Editing a nanobody against a MarR-type helix-turn-helix protein

The nanobody covered a mostly helical surface of its target, along with a short adjoining loop, where acidic and neutral polar side chains lay among a few aromatic and aliphatic ones. The target was an HTH marR-type domain-containing protein from the Bacteroidota/Chlorobiota group, and the sequence used may be only one domain of it. Nothing was tested at the bench: all structures and outcomes here were computed.

Target sequence: MNQTYSTCVAMERASDLFLSLHNLNAKLMKSMDAHLSMHGISFTEYHILHTLSEASNQTMSRIDLARSVELSASGVTRLIAPMEKLGMVKKEKHPRDARKSLVKLSDSGQRVLEDSSVTFNETSATLFVTLSETQQSKMNQLCARVKR

Starting nanobody (VHH, 125 residues): QVQLVETGGGLVQTGGSLRLSCKASGRTFSLNAMGWFRQAPGKERDFVAKIRVYTGGTTYADSVKGRFTISRDNASNMVYLLMNNLKPEDTAVYYCAALKLIGYNPRRPEAYDYWGQGTQVTVSS

The predicted pose of the binder on its target:
């Protein structure tokens, strides 16, 4: 085997890994969304509620929220509108810049987050049931090593 | 199953610095986050900072943001709290805490499964 062949095989293996992770994530997300639907939310909405709960005063700008959950600003806006209508979050004006939109976790949103966290953790355990605790920890370690 | 031991507390003057350390031992591969709480006399335990074990994402209380830095050494299962520009209001017993499950509000003590015994930090005028 020459150097060119070995390099091509390594590139093909990395590309296969990327596709495998993409396809796995798509299947995991579909299952998670299905289980979270009993709480009236998707995983992405769960992630928004959780991220707000960790923020100071449970409030974030829309731009910071989008960055934290890996969505575009328009993507967050489309999700926040129905979440506000259902009372899970509140829109607020920035005290020093009225052009900035803030999003705050409501008491109802906190209750939805708490209830759905049980489902999230149980579903996650089920999704990875074929892996031992050691194997799950190793996967987390390997994921952390991937350059981002 | 997980044991947490804090070190590094002590007496320091206003404006000074301390670094707290927390060593986790036992079944530490089950942990998803570690953090610090503090309790002043007659007060409830207050959130200080948290770090996610595998991603390194950090969260801080407003009162310490910009002054305190939480960090972790993955190889040693050590978590550190570097406390700069200390004020008398920072005087408290500092507790290391760890949690197994994500998705709960990590600013609340009830989210944490394991606790250390605490280390005293006293900031004099």

Residues are numbered sequentially along each chain, not by an antibody scheme. In the starting model, the nanobody's CDR1 lay against target Glu133 and Ser137. CDR2 formed salt bridges with target Glu54 and also reached Ser137, Asn140 and Gln141, while framework Asp62 hydrogen-bonded to target Ser56. CDR3 ran across target Tyr46, His50, Glu54, Glu114, Ser117, Phe120 and Asn121. In each round, a script edited the nanobody that ranked best so far, called the parent, and the variant was compared with it.

Round 1. N105T and R107V, both in CDR3, together ranked worse than the parent. Asn105 had only grazed target Ser53, Gln58 and Gln110, whereas Arg107 had lain against target Glu54 and hydrogen-bonded to its backbone. A valine side chain is short and cannot donate a hydrogen bond, which may have mattered. The model could not place the variant with confidence, so its contacts were unknown, and the edits were discarded.

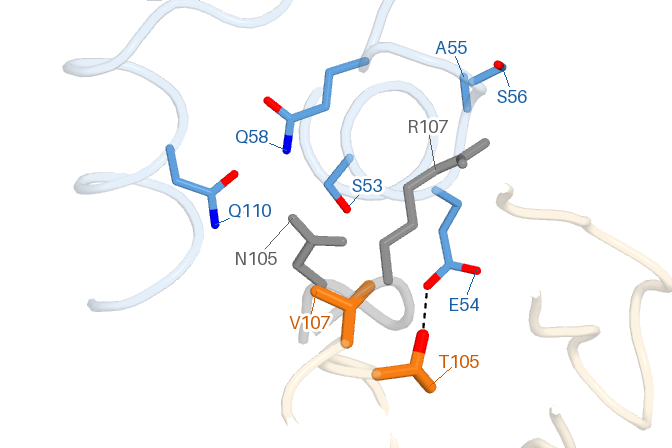
N105T and R107V near target Ser53, Glu54, Gln58 and Gln110, with old side chains in gray, new ones in orange and target residues in blue. Dashes in these pictures mark polar contacts in a single prediction; the text goes by what most predictions agree on, which may be fewer bonds.

Round 2. The single CDR2 edit Y54L was disfavored by the calculation. The nanobody's Tyr54 had hydrogen-bonded to target Ser137 and rested on Asn140 and Gln141. Leucine offers neither a hydroxyl nor a flat ring, and the variant had no reliable pose. This polar stretch of helix seemed better served by tyrosine, which stayed.

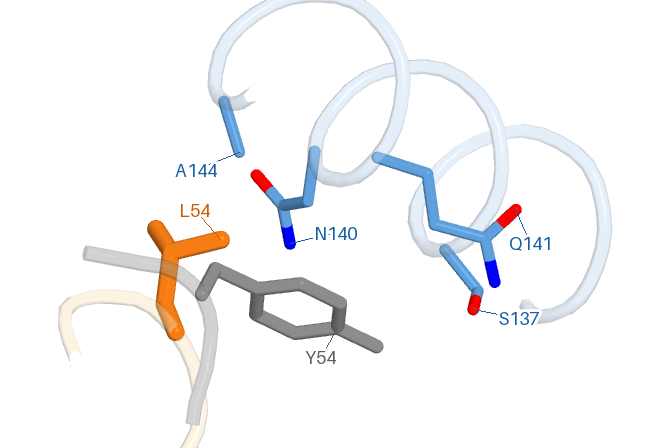
Y54L beside target Ser137, Asn140, Gln141 and Ala144.

Round 3. With F29K in CDR1 and G103L in CDR3, the design came out behind in the prediction. Phe29 had packed against target Glu133 and Ser137, and the backbone of Gly103 had hydrogen-bonded to target Tyr46, His50 and Ser117. Lysine could in principle pair with Glu133, but it gave up the ring's packing surface, and leucine added bulk where the main chain ran close to the target. No dependable complex emerged, and either edit could have been responsible.

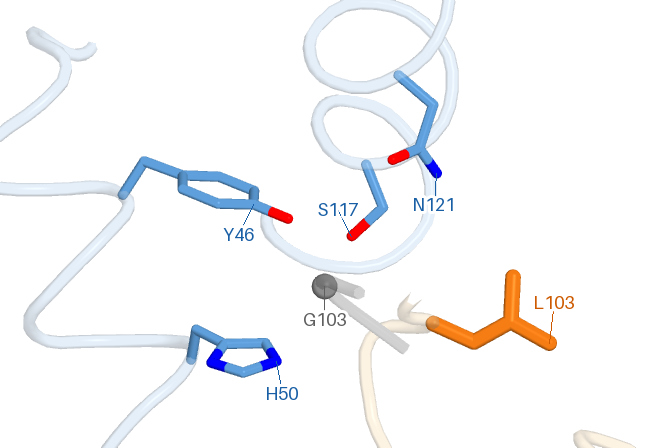
G103L near target Tyr46, His50, Ser117 and Asn121.

Round 4. The CDR3 pair G103Y and R108K ranked lower. Arg108 had formed a salt bridge with target Glu114; lysine keeps the charge but has less reach and fewer hydrogen-bond donors. Tyrosine at 103 may have crowded the backbone bonds to target Tyr46, His50 and Ser117. The variant's placement was too uncertain to check either idea, and the parent stood.

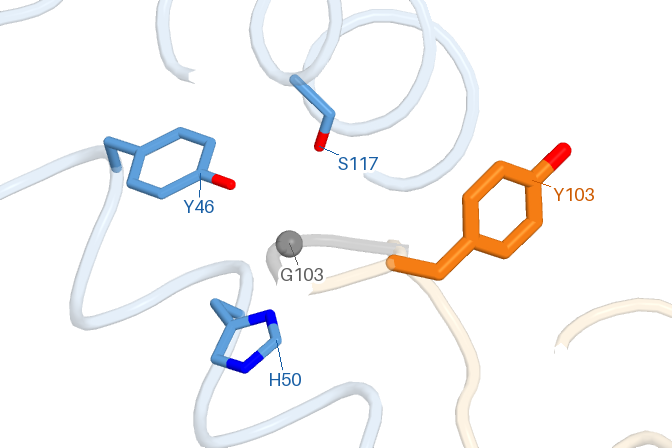
G103Y near target Tyr46, His50 and Ser117.

Round 5. The calculation disfavored G103L combined with R107L. Both CDR3 sites had made hydrogen bonds, Gly103 through its own backbone and Arg107 to the backbone of target Glu54. Two leucines were plausibly a poor match for such polar surroundings, though the model gave no trustworthy pose and could not separate their effects.

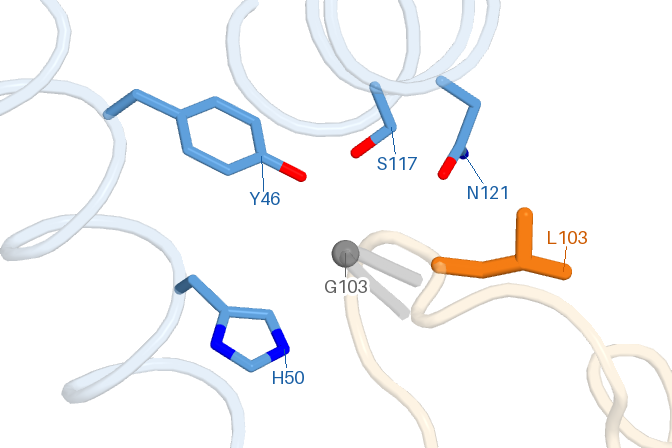
G103L near target Tyr46, His50, Ser117 and Asn121, with the variant superposed on the parent's pose.

Round 6. T59S in CDR2 and P106G in CDR3 came out behind the parent. Thr59 had been at the fringe of target Glu54, and Pro106 had packed against the same residue. Trading proline for glycine removes a packing ring and frees the backbone, so a looser CDR3 was one possible cause. The binding mode was left unresolved.

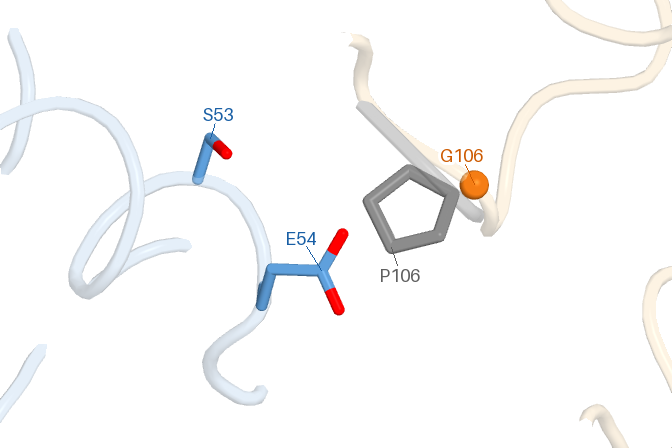
P106G next to target Ser53 and Glu54.

Round 7. A variant carrying T59N in CDR2 and L101R in CDR3 ranked worse. Leu101 had lain against target Asn121, and arginine put a long, charged side chain at that neutral contact. Asparagine altered a position that had only brushed target Glu54. With no credible pose, the contacts did not reveal which edit mattered.

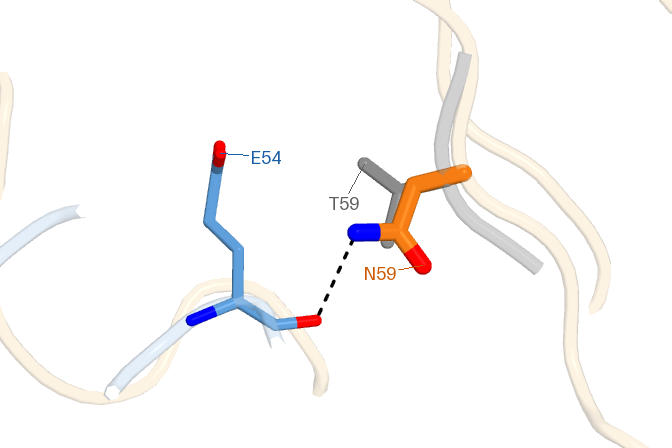
T59N next to target Glu54.

Round 8. T59S, this time with P106S, also ranked lower and could not be placed reliably. Like glycine, serine lacks the ring that Pro106 had set against target Glu54, and it restrains the loop less. That suggested a role for the proline, but T59S was present in both rounds and remained an equally possible cause.

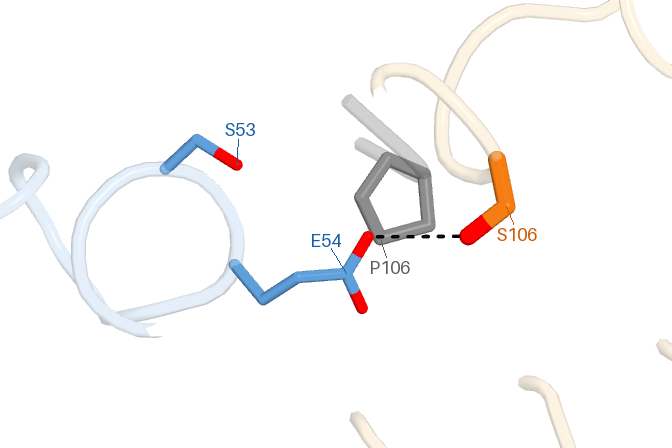
P106S next to target Ser53 and Glu54.

Round 9. Y104F and R107Q in CDR3 were jointly disfavored by the calculation. Tyr104 had packed on target Ser117, and phenylalanine kept its ring without the hydroxyl. Glutamine could still donate a hydrogen bond to the backbone of target Glu54, but lacked arginine's length and charge. Modest as these changes were, the pose became uncertain, and both were dropped.

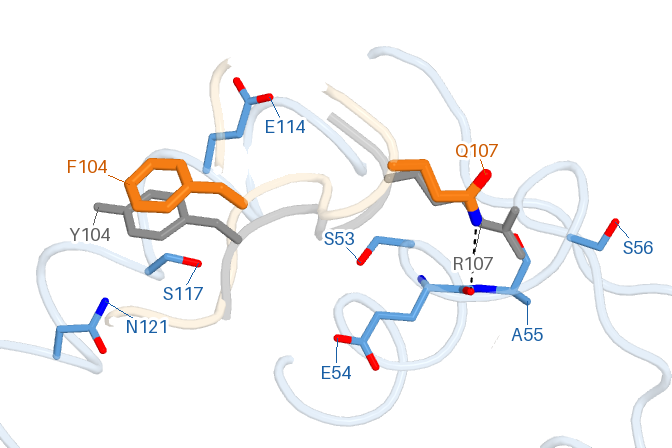
Y104F and R107Q with target Ser53, Glu54, Glu114, Ser117 and Asn121.

Round 10. N105T alone ranked worse, again without a well-defined complex. The faint contacts of Asn105 with target Ser53, Gln58 and Gln110 did not explain this, although a side chain branched next to the backbone might have disturbed the loop. The result also meant that round 1 could not be taken as evidence against R107V by itself.

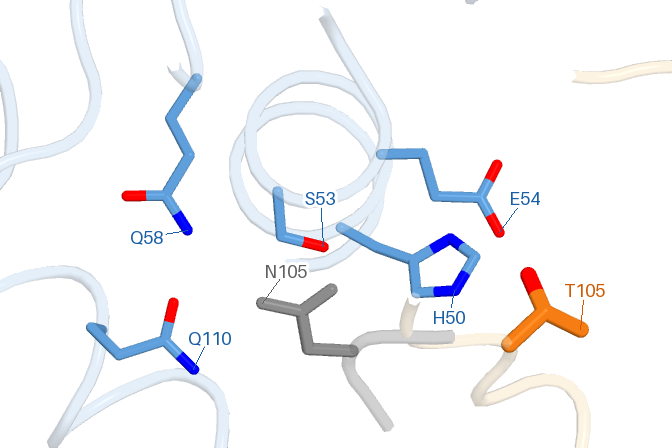
N105T near target Ser53, Gln58 and Gln110, with the variant overlaid on the parent's pose.

Round 11. The prediction put R52S, in CDR2, behind the parent. Arg52 had formed a salt bridge with target Glu54. Serine is uncharged and probably too short to reach that carboxylate, so the loss of this interaction was a likely reason, though the variant yielded no firm pose to confirm it.

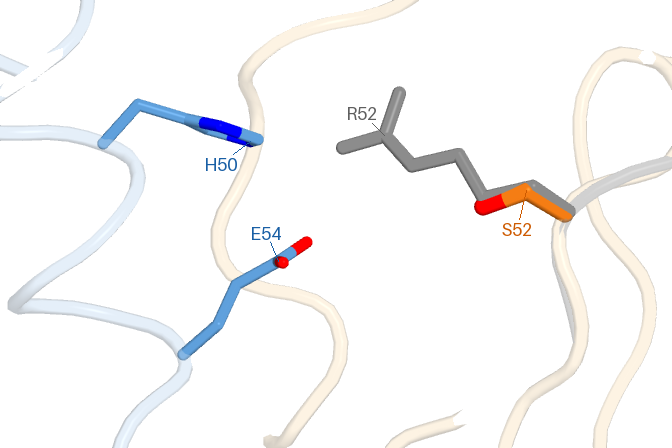
R52S near target His50 and Glu54, with the variant laid over the parent's pose.

Round 12. N105F ranked better than the parent. Where asparagine had hardly made contact, Phe105 packed against target Ser53, Gln58, Leu105, Gln110 and Leu113, and its backbone hydrogen-bonded to Ser53. The ring appeared to fill a partly hydrophobic patch that asparagine had left unused. Neighboring Tyr104 gained packing on target Leu113 and Glu114, while Leu101 lost its contact with target Asn121 and Gly103 its bond to target Ser117. This variant became the parent.

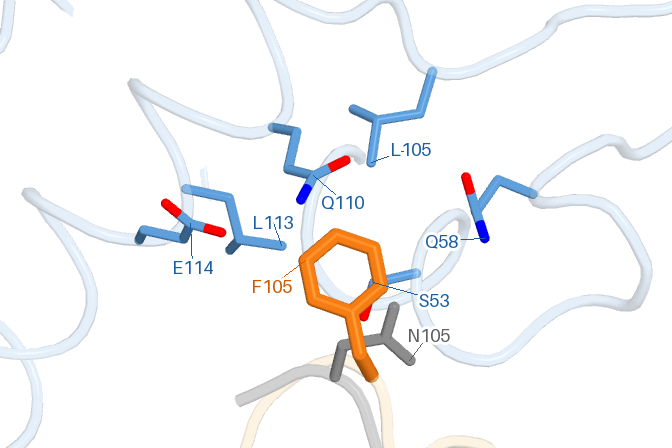
N105F among target Ser53, Gln58, Leu105, Gln110, Leu113 and Glu114.

Round 13. R52Y together with F105Y ranked far worse than the new parent. The first edit removed the charge that had paired with target Glu54. The second added a hydroxyl to a ring that had been lying against target Leu105 and Leu113, where a polar group might have been hard to accommodate. The model found no convincing pose, so neither explanation could be confirmed, and the parent was kept.

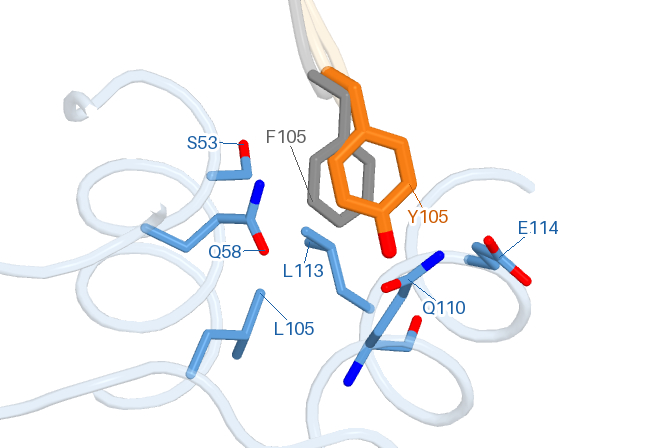
F105Y near target Ser53, Gln58, Leu105, Gln110 and Leu113, with the variant superposed on the parent's pose.

Round 14. The calculation strongly disfavored R27M in CDR1 paired with G103P in CDR3. Methionine could not keep the salt bridge between Arg27 and target Glu133. Proline has no backbone NH and restricts the main chain, at a position whose backbone had hydrogen-bonded to target His50. Either change could have accounted for the result, and the variant's position on the target was uncertain.

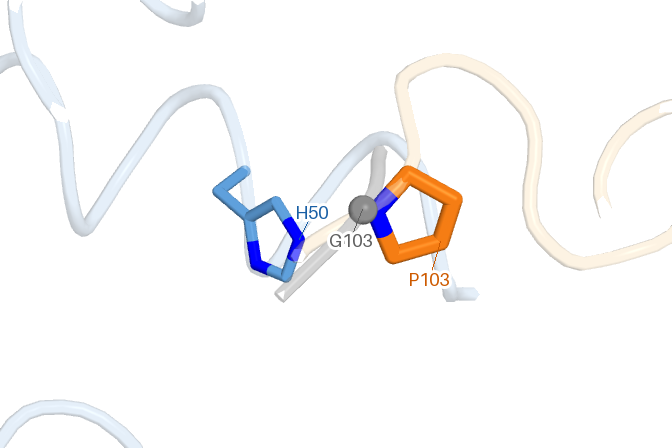
G103P beside target His50.

Round 15. Y104A with F105Y came out far ahead in the prediction. Tyr104 had packed on target Leu113, Glu114 and Ser117; Ala104 kept the contacts with Leu113 and Glu114, and its backbone hydrogen-bonded to Gln110. Tyr105 gave up the phenylalanine's contacts with target Ser53, Gln58, Leu105 and Leu113, instead packing on Gln110 and Glu114 and hydrogen-bonding to Glu114. Elsewhere, Arg52 gained a hydrogen bond to target His50, Thr59 packed on target Glu54, and Leu101 returned to target Asn121. Removing the large ring at 104 may have let the loop resettle and given Tyr105 a polar partner, which would fit the different outcome in round 13. Neither edit was tested alone, and both were carried forward.

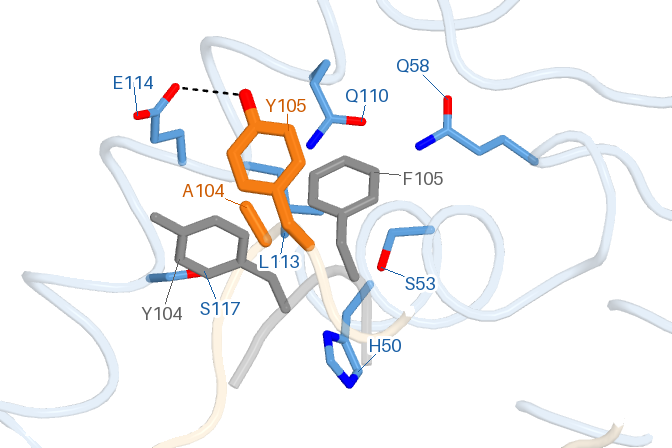
Y104A and F105Y with target Gln110, Leu113, Glu114 and Ser117.

Round 16. R52Y and G103T ranked higher and gave the next parent. Arg52 had hydrogen-bonded to target His50 and formed a salt bridge with Glu54; Tyr52 instead lay against Glu54 and hydrogen-bonded to it. Thr59 also gained a hydrogen bond to that glutamate, which Lys50 still paired with. Thr103 kept the backbone bond to target His50, showing that glycine was not essential there. A side chain able to reach and bond to Glu54 thus seemed sufficient at 52 in this setting, even without a charge. The gain could not be assigned to either edit alone.

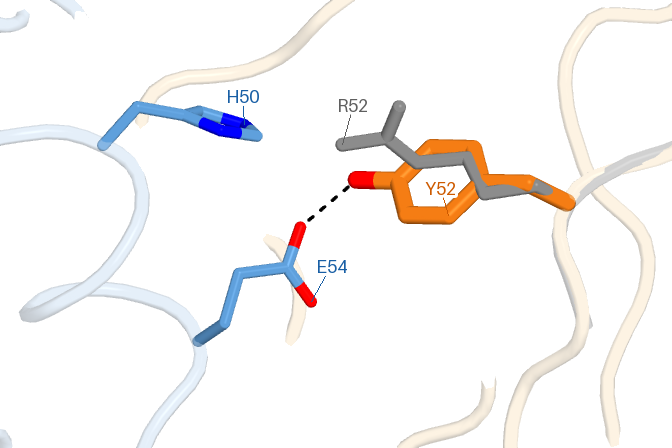
R52Y next to target His50 and Glu54.

Round 17. With Y52L and R107V, the design ranked far lower. Tyr52 had hydrogen-bonded to target Glu54, while Arg107 had bonded to the backbone of target Glu54 and Ala55 and packed on Ala55 and Ser56. Both replacements were nonpolar side chains that could not supply such bonds, a plausible reason why no reliable pose was found. Their separate effects were unknown, and neither was kept.

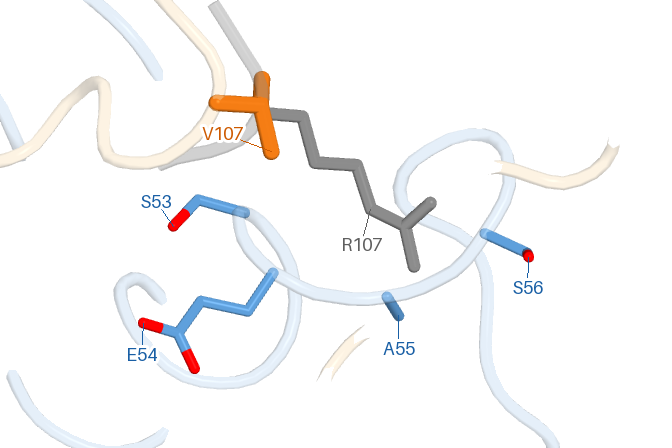
R107V near target Ser53, Glu54, Ala55 and Ser56.

The best design overall was the one from round 16, which differed from the start by R52Y, G103T, Y104A and N105Y. It ranked far better than the starting nanobody, and its interface was modelled with confidence.

Final nanobody: QVQLVETGGGLVQTGGSLRLSCKASGRTFSLNAMGWFRQAPGKERDFVAKIYVYTGGTTYADSVKGRFTISRDNASNMVYLLMNNLKPEDTAVYYCAALKLITAYPRRPEAYDYWGQGTQVTVSS

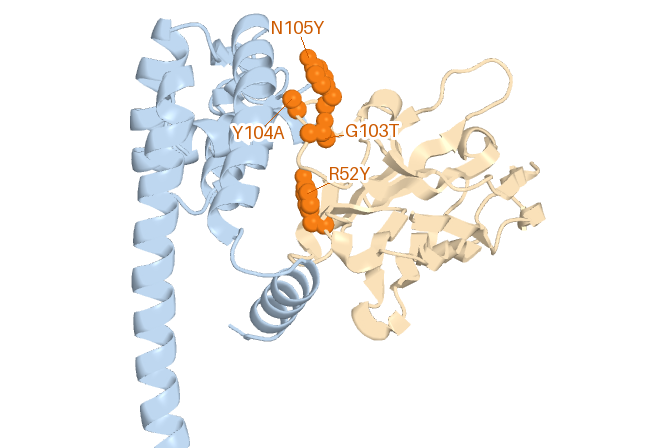
The whole final complex, with the target in pale blue, the nanobody in pale orange and the side chains that differ from the start as orange spheres.

For this target, the predictions favored surrounding Glu54 with polar partners: the nanobody's Lys50 for charge, and Tyr52 and Thr59 for hydrogen bonds. Pro106 packed alongside, and Arg107 bonded to the backbone of the adjoining target residues. At the target's Gln110, Leu113 and Glu114, they favored an aromatic residue at nanobody position 105, with the best result coming from tyrosine next to a small Ala104. Position 103 accepted glycine or threonine, both bonding through the backbone to target His50, while Leu101 and Ile102 supplied packing around target Phe120 and Asn121. The favored design also kept Arg27 and Phe29 against target Glu133, and Tyr54 against target Ser137, Asn140 and Gln141.

The clearest edits to avoid, each disfavored on its own, were serine at nanobody position 52, leucine at 54 and threonine at 105. Leucine, tyrosine or proline at 103, and replacements of Pro106 or Arg107, appeared only in disfavored pairs, so the case against them was weaker. The tyrosines at 52 and 105 were best treated as dependent on their neighbors: together they ranked far worse with Gly103 and Tyr104, yet both belonged to the design the predictions favored most, with Thr103 and Ala104.